# Minibinder mutations against a helix-turn-helix transcriptional regulator

A helical arginine, met by both acidic and nonpolar binder side chains, marks the binding site on this helix-turn-helix transcriptional regulator from Gammaproteobacteria. The site also includes other basic residues and a small nonpolar patch.

Target sequence: MTKLNIIGSQVRALRKSQKLTQEELATKCNLLGFDVSRSTLAKIEAEIRQVTDIELFIIAKALNININQLFII

Starting 79-residue minibinder: SLEEEAIKAVLRYDDDPIIDLVLDVMEGAGEEEIERKFKEALRMLEERLRAGTGKLKDPEKRRLAREAIAALKRWLAAQ

Backbone model:
């Protein structure tokens, strides 16, 4: 399988629509308990890193969105 | 897209100075800046392979470097 997650492109799109840098989103995730670096977040956005359901939940909270929005792809 | 494929290939190679170049592209750099960043990434990758030191003794790292070079060249050729 060439993709290791299916939501990374939507994470990038939603982050950019909110005018957040990768560093800012990583900081928000860290505050919520997902200890992620800028480079690891980039790998998630590029769909070359697997993402757990817990990590997805935290990303949705960090973006202040309904988790369903990550799956509009 | 050719841009997305180049970014993925560079990230898989996983070299910090080279990754920094594509992170800026992911933040929404303009086309002129993207071209400059991708040309620099290509230059660095080719130098890594020519030097052949450290991690590049590993055939897998060499494969990933060559894949990143190919993806960057495809994007540049399409411009």
């Amino acid at each position: 399988m060439t993709k290791l997650n299916i939501i990374g492109s939507q994470v990038r799109a939603l982050r950019k629509s909110q005018k957040l840098t990768q560093e800012e989103l990583a900081t928000k995730c860290n505050l919520l308990g997902f200890d992620v670096s800028r480079s690891t977040l980039a790998k998630i956005e590029a769909e070359i890193r697997q993402v757990t359901d817990i990590e997805l939940f935290i990303i949705a909270k960090a973006l202040n969105i309904n988790i369903n929005q990550l799956f509009i792809i | 897209s050719l841009e997305e494929e180049a970014i993925k290939a560079v990230l898989r190679y996983d070299d910090d100075p080279i990754i920094d170049l594509v992170l800026d592209v992911m933040e929404g750099a303009g086309e002129e800046e993207i071209e400059r960043k991708f040309k620099e990434a290509l230059r660095m990758l080719e130098e890594r392979l020519r030097a052949g030191t450290g991690k590049l003794k590993d055939p897998e790292k060499r494969r990933l470097a060559r894949e990143a070079i190919a993806a960057l060249k495809r994007w540049l050729a399409a411009q």

That arginine, target R38, faces binder helix 2, while helix 1 covers target A42, K43, A46 and I48. All structures and binding effects here are computed predictions, not experimental measurements. Each mutant is made from, and compared with, the template, meaning the best design so far.

## D24A

Binder D24, on helix 2, forms a salt bridge with target R38. Predicted target engagement is greatly reduced by D24A. The mutant cannot be placed reliably on the target, plausibly because alanine offers the arginine no countercharge.

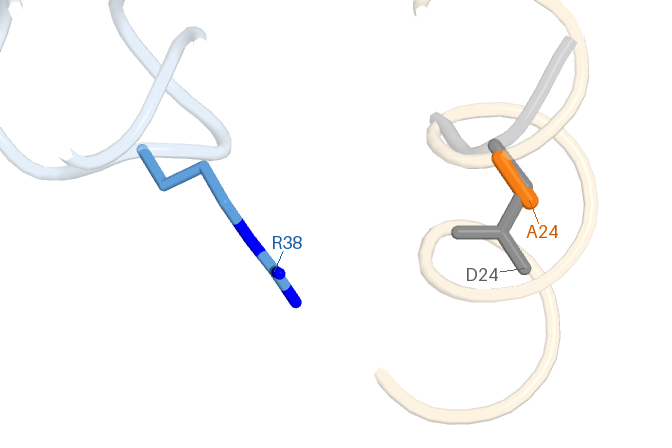
D24A beside target R38, with the old side chain gray, the new one orange and the target residue blue. In every panel, a dashed line is a polar contact in that particular model; the text counts only contacts that most of the models share.

## E27M

Binder E27, on helix 2, pairs with target R15 and R38, rests against T21 and Q22, and hydrogen-bonds to the Q22 backbone. The expected effect of E27M is much weaker binding. No dependable pose emerges, suggesting that methionine's similar reach cannot substitute for a carboxylate.

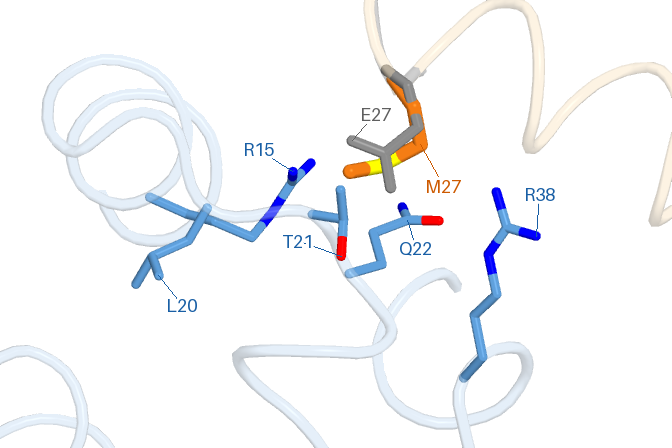
E27M laid onto the template's pose, near target R15, T21, Q22 and R38.

## E3G and D24E

Binder E3, on helix 1, grazes target R12, and binder D24 pairs with target R38. With E3G and D24E, the modelled interaction loses strength against the template. Neither new residue keeps a steady target contact. The longer acid may misplace its charge, or glycine may loosen the helix, but these effects cannot be separated.

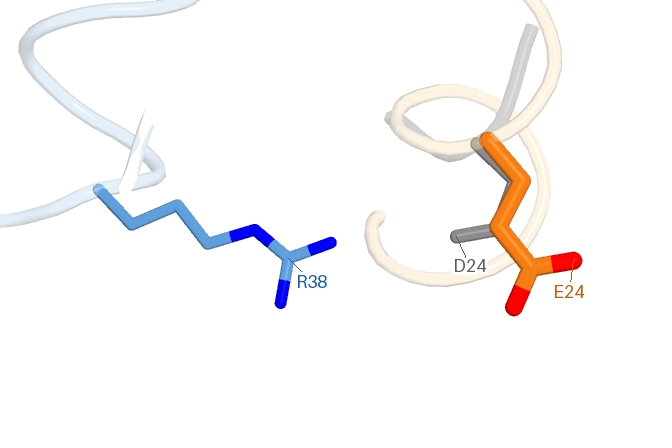
D24E beside target R38.

## E27V

E27V replaces the binder acid that bridges target R15 and R38. It is predicted to render the binder far less potent at binding, and the pose becomes uncertain. As with methionine, loss of the negative charge is the likely cause.

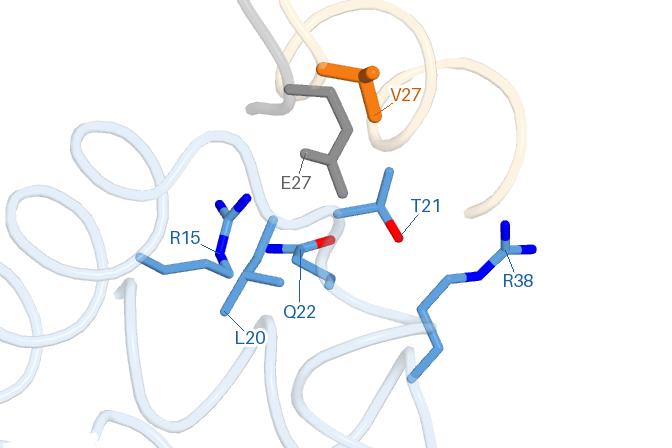
E27V with target R15, T21, Q22 and R38.

## M26F and A77E

Binder M26, on helix 2, lies against target R12 and A42 and makes a backbone hydrogen bond to that arginine. Binder A77, on helix 4, has no stable target contact. In short, the prediction for M26F with A77E is much worse binding. F26 keeps the target R12 contacts but loses A42, while E77 stays unengaged. A rigid ring may fit poorly here, although A77E could contribute.

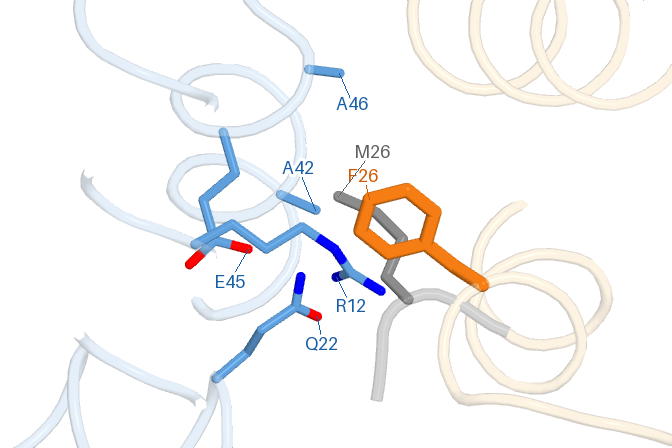
M26F among target R12, Q22, A42, E45 and A46.

## M26Q

M26Q puts a polar amide where the binder's methionine meets target R12 and A42. Computed target engagement is reduced relative to the template. Glutamine retains the backbone bond and adds a hydrogen bond to target Q22, but gives up both packing contacts. The new bond apparently does not repay that loss.

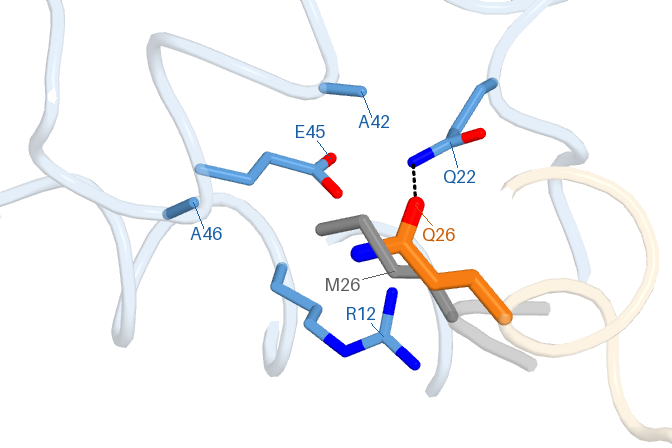
M26Q among target R12, Q22, A42, E45 and A46.

## K8L

Binder K8, on helix 1, lies across target A46 and I48. The predicted effect of K8L is weaker binding. Leucine reaches only I48, and binder L11 loses target A42 and K43. Binder E27 also loses its bond to the target Q22 backbone and approaches the like charge of target E45, suggesting that the whole interface shifts.

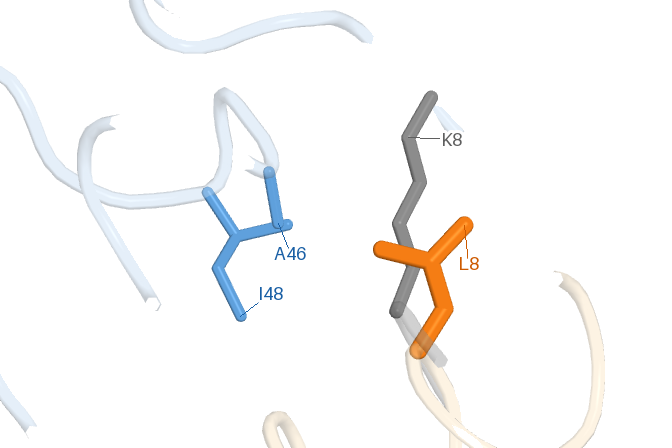
K8L beside target A46 and I48.

## D14I

Binder D14, in the loop after helix 1, forms a salt bridge with target K43. The modelled interaction of the D14I mutant loses much of the template's strength. Isoleucine makes no lasting target contact, so the missing charge pair probably explains the drop.

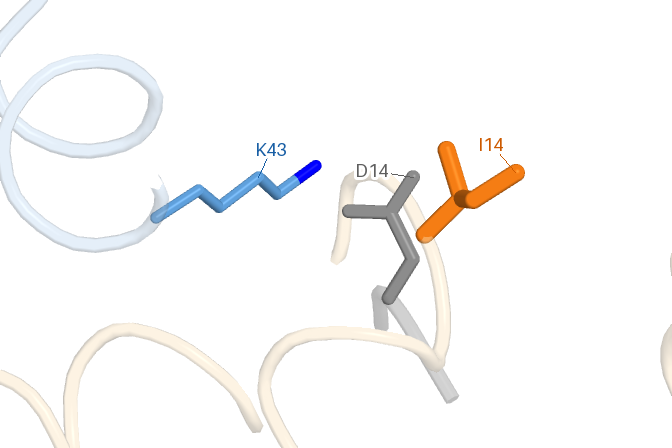
D14I beside target K43.

## L23F and E27D

On helix 2, binder L23 leans on target R38, and binder E27 bridges target R15 and R38. Together, L23F and E27D are predicted to make the binder more potent at binding, and this mutant replaces the starting design as the template.

F23 spreads over target R38, S39 and A42, while D27 keeps the salt bridges and the bond to the target Q22 backbone. Binder E3 gains a salt bridge to target R12, and binder V25 and M26 gain backbone hydrogen bonds to target R12 and R15, respectively. Binder D24 loses its pairing with R38. The shorter acid may draw helix 2 closer, but neither mutation can be credited alone.

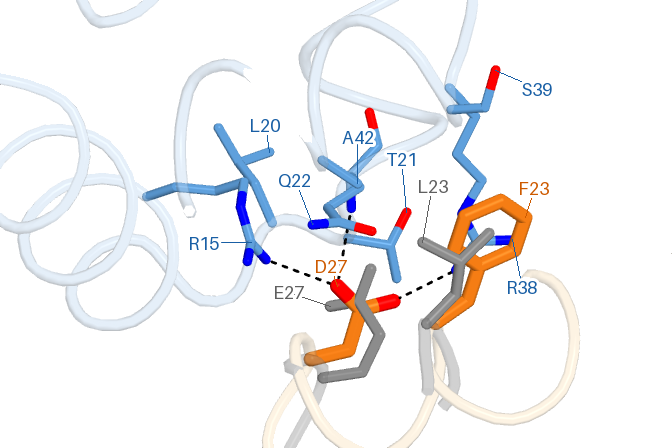
L23F and E27D with target R15, T21, Q22, R38, S39 and A42.

## D27K

D27K reverses the binder charge facing target R15 and R38. Put briefly, much worse binding is expected. No reliable pose is found, consistent with repulsion between lysine and the arginines.

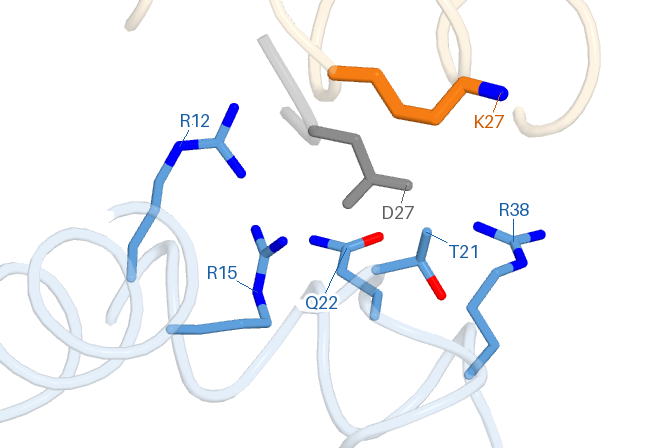
D27K with target R12, R15, Q22 and R38.

## M26L

Binder M26 now contacts target Q22 and A42, with backbone bonds to target R12 and R15. M26L sharply reduces predicted target engagement. Leucine keeps all of these except A42. Binder E3, K8 and F23 also lose target R12, A46 and A42, respectively. Every replacement at position 26 loses A42, suggesting that methionine's flexible, unbranched, nonpolar chain suits this spot.

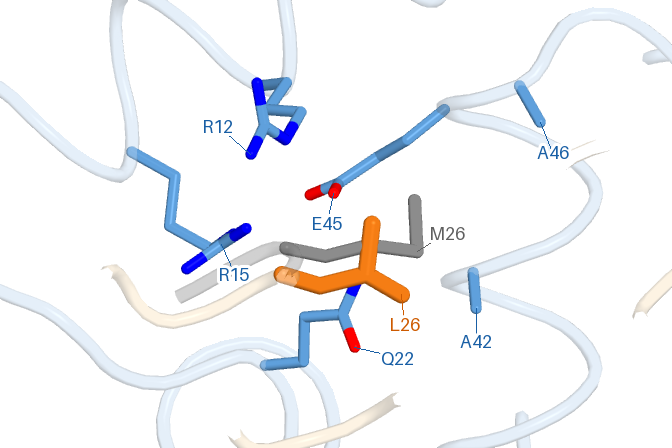
M26L among target R12, R15, Q22 and A42.

## R12V

The binder's own R12, on helix 1, rests on target M1 and I48. The predicted effect of R12V is stronger binding, and the mutation joins the template. Valine touches the same residues, so the contacts alone do not explain the gain. Removing a positive charge near a basic target may help.

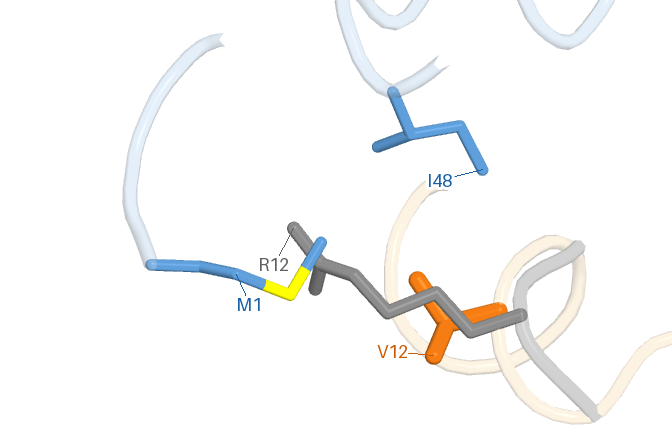
Binder R12V beside target M1 and I48.

## K8Y

In this template, binder K8 contacts target A46. The computed interaction of the K8Y mutant loses a great deal of strength. Tyrosine finds no steady partner, binder L11 loses target K43, and binder V12 loses target M1. As with leucine, losing A46 may unsettle helix 1.

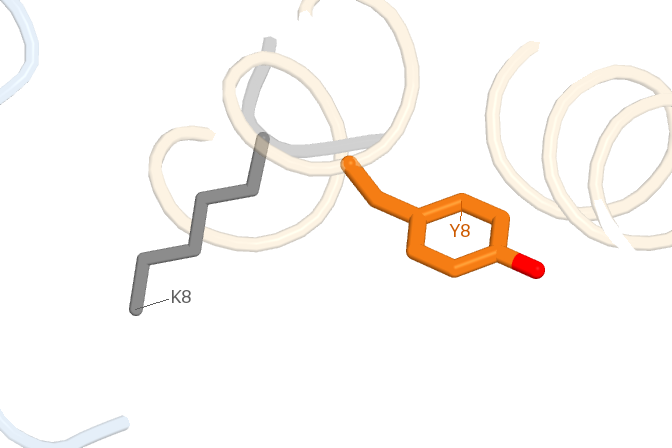
K8Y with the old binder laid onto the new pose and no target residue near enough to draw.

## F23N

Binder F23 covers target R38, S39 and A42. F23N is expected to leave the binder far less potent at binding. Asparagine touches only R38, and binder E3 and M26 lose target R12 and Q22, respectively. Binder K8 gains target M1, and binder D24 pairs with R38 again. The cost may lie in partly burying an amide without a hydrogen-bond partner.

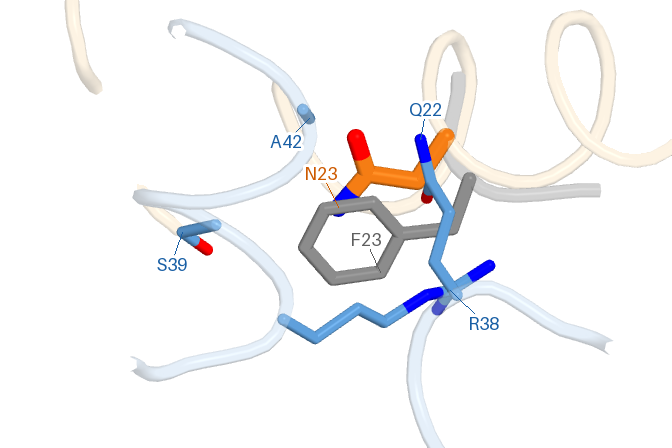
F23N with target Q22, R38, S39 and A42.

## F23A

F23A cuts the same ring, over target R38, S39 and A42, back to a methyl group. In short, better binding is predicted, and this mutant becomes the template. Alanine touches only R38, the binder's D24 salt bridge returns, and binder M26 reaches target E45. Binder E3 loses target R12, and binder V12 loses target I48. Because asparagine also restores the D24 bridge, that alone cannot explain the gain. A small nonpolar group may let helix 2 settle better.

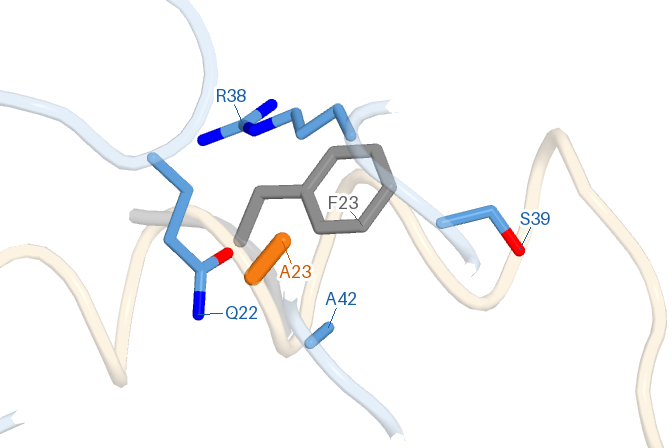
F23A with target Q22, R38, S39 and A42.

## A23L

A23L restores the starting residue where the binder's alanine meets target R38. Modelled target engagement is greatly reduced, and no trustworthy pose results. Leucine is accommodated in the starting design, so its branched shape may fit poorly only alongside the later mutations. Size alone is an unlikely cause, since phenylalanine fits in that setting.

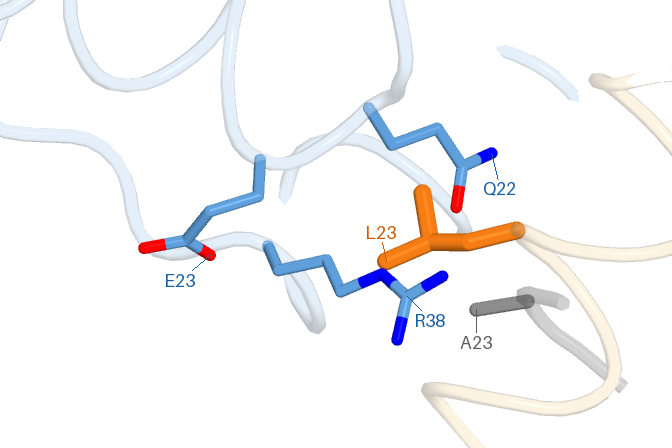
A23L laid onto the template's pose, near target Q22, E23 and R38.

## E3L and D24S

Binder E3 only brushes target R12, while binder D24 pairs with target R38. The expected effect of E3L with D24S is much weaker binding. L3 has no persistent contact, and S24 merely skims R38. Loss of the salt bridge is a plausible cause, as with the other D24 mutants, although E3L may contribute.

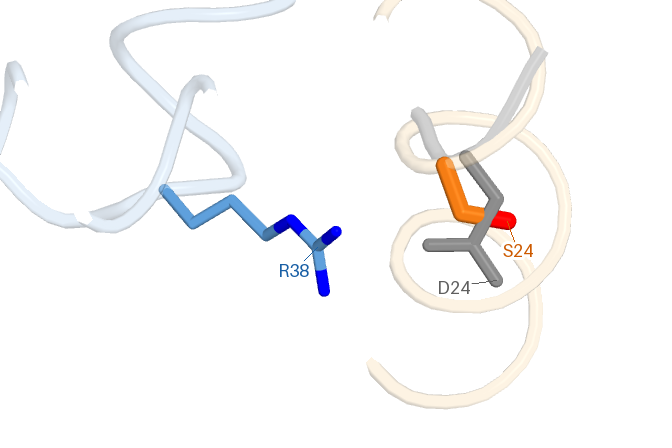
D24S beside target R38.

## L11E and G28K

Binder L11, on helix 1, nestles against target A42, K43 and I48, and binder G28, in the loop after helix 2, grazes target K16. With L11E and G28K, the predicted interaction falls far below the template's, and the pose is unresolved. An acid on the nonpolar patch, a lysine near target K16, or both could be responsible.

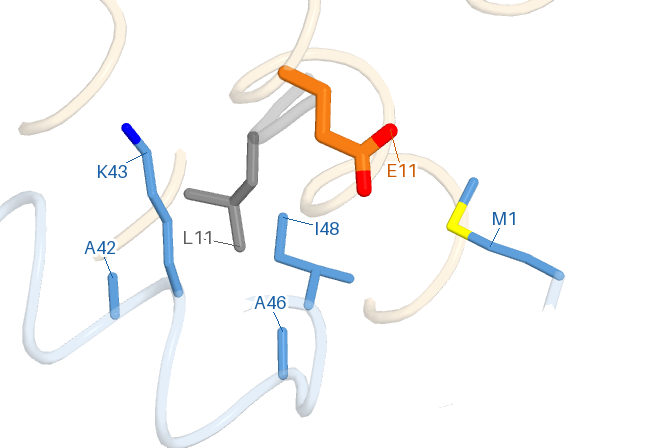
L11E laid onto the template's pose, near target A42, K43, A46 and I48.

## G28Y

G28Y adds an aromatic side chain where the binder loop just reaches target K16. It is predicted to leave the binder about equally potent at binding, and the template is retained. Tyrosine lies against target K16, K19 and L20 and hydrogen-bonds to the L20 backbone, while binder M26 loses target Q22. The gains and losses may cancel.

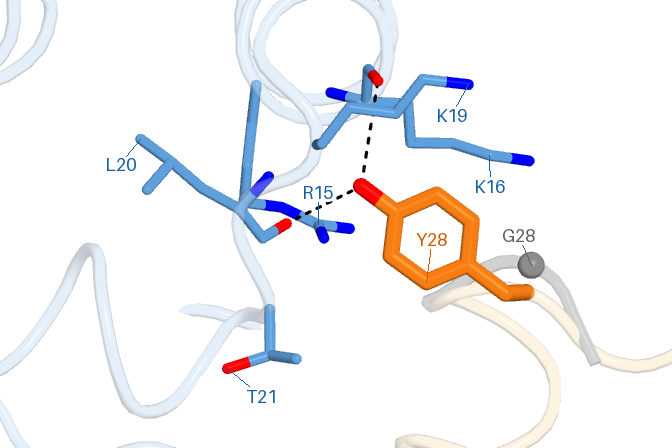
G28Y with target K16, K19 and L20.

## The final design

The best design in the series carries R12V, L23A and E27D relative to the start, and is predicted to bind far better, with a confidently modelled interface.

Final sequence: SLEEEAIKAVLVYDDDPIIDLVADVMDGAGEEEIERKFKEALRMLEERLRAGTGKLKDPEKRRLAREAIAALKRWLAAQ

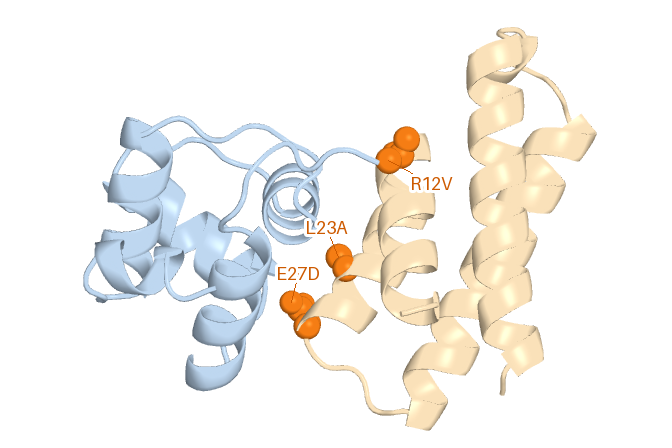
The final complex, with the target pale blue, the binder pale orange and the side chains that differ from the start as orange spheres.

## What the target wants from a binder

The predictions favor acids facing the target's basic residues. Binder D27 bridges target R15 and R38, binder D20 and D24 also pair with R38, and binder D14 pairs with target K43. Aspartate is the favored residue at 14 and 24. Either acid is accommodated at 27, and D20 is untested.

They also favor well-fitted packing: binder M26 against target A42, binder K8 against target A46, and binder L11 on the patch around target I48. Valine is preferred to arginine at binder position 12, and alanine fares best at 23, where the fit appears to depend on context.

The models disfavor neutral or positive residues at binder position 27, loss of the acids at 14 or 24, the tested replacements of K8 and M26, and asparagine or leucine at 23 in the final background. Extra contact at the loop, as with G28Y, does not by itself bring a predicted gain.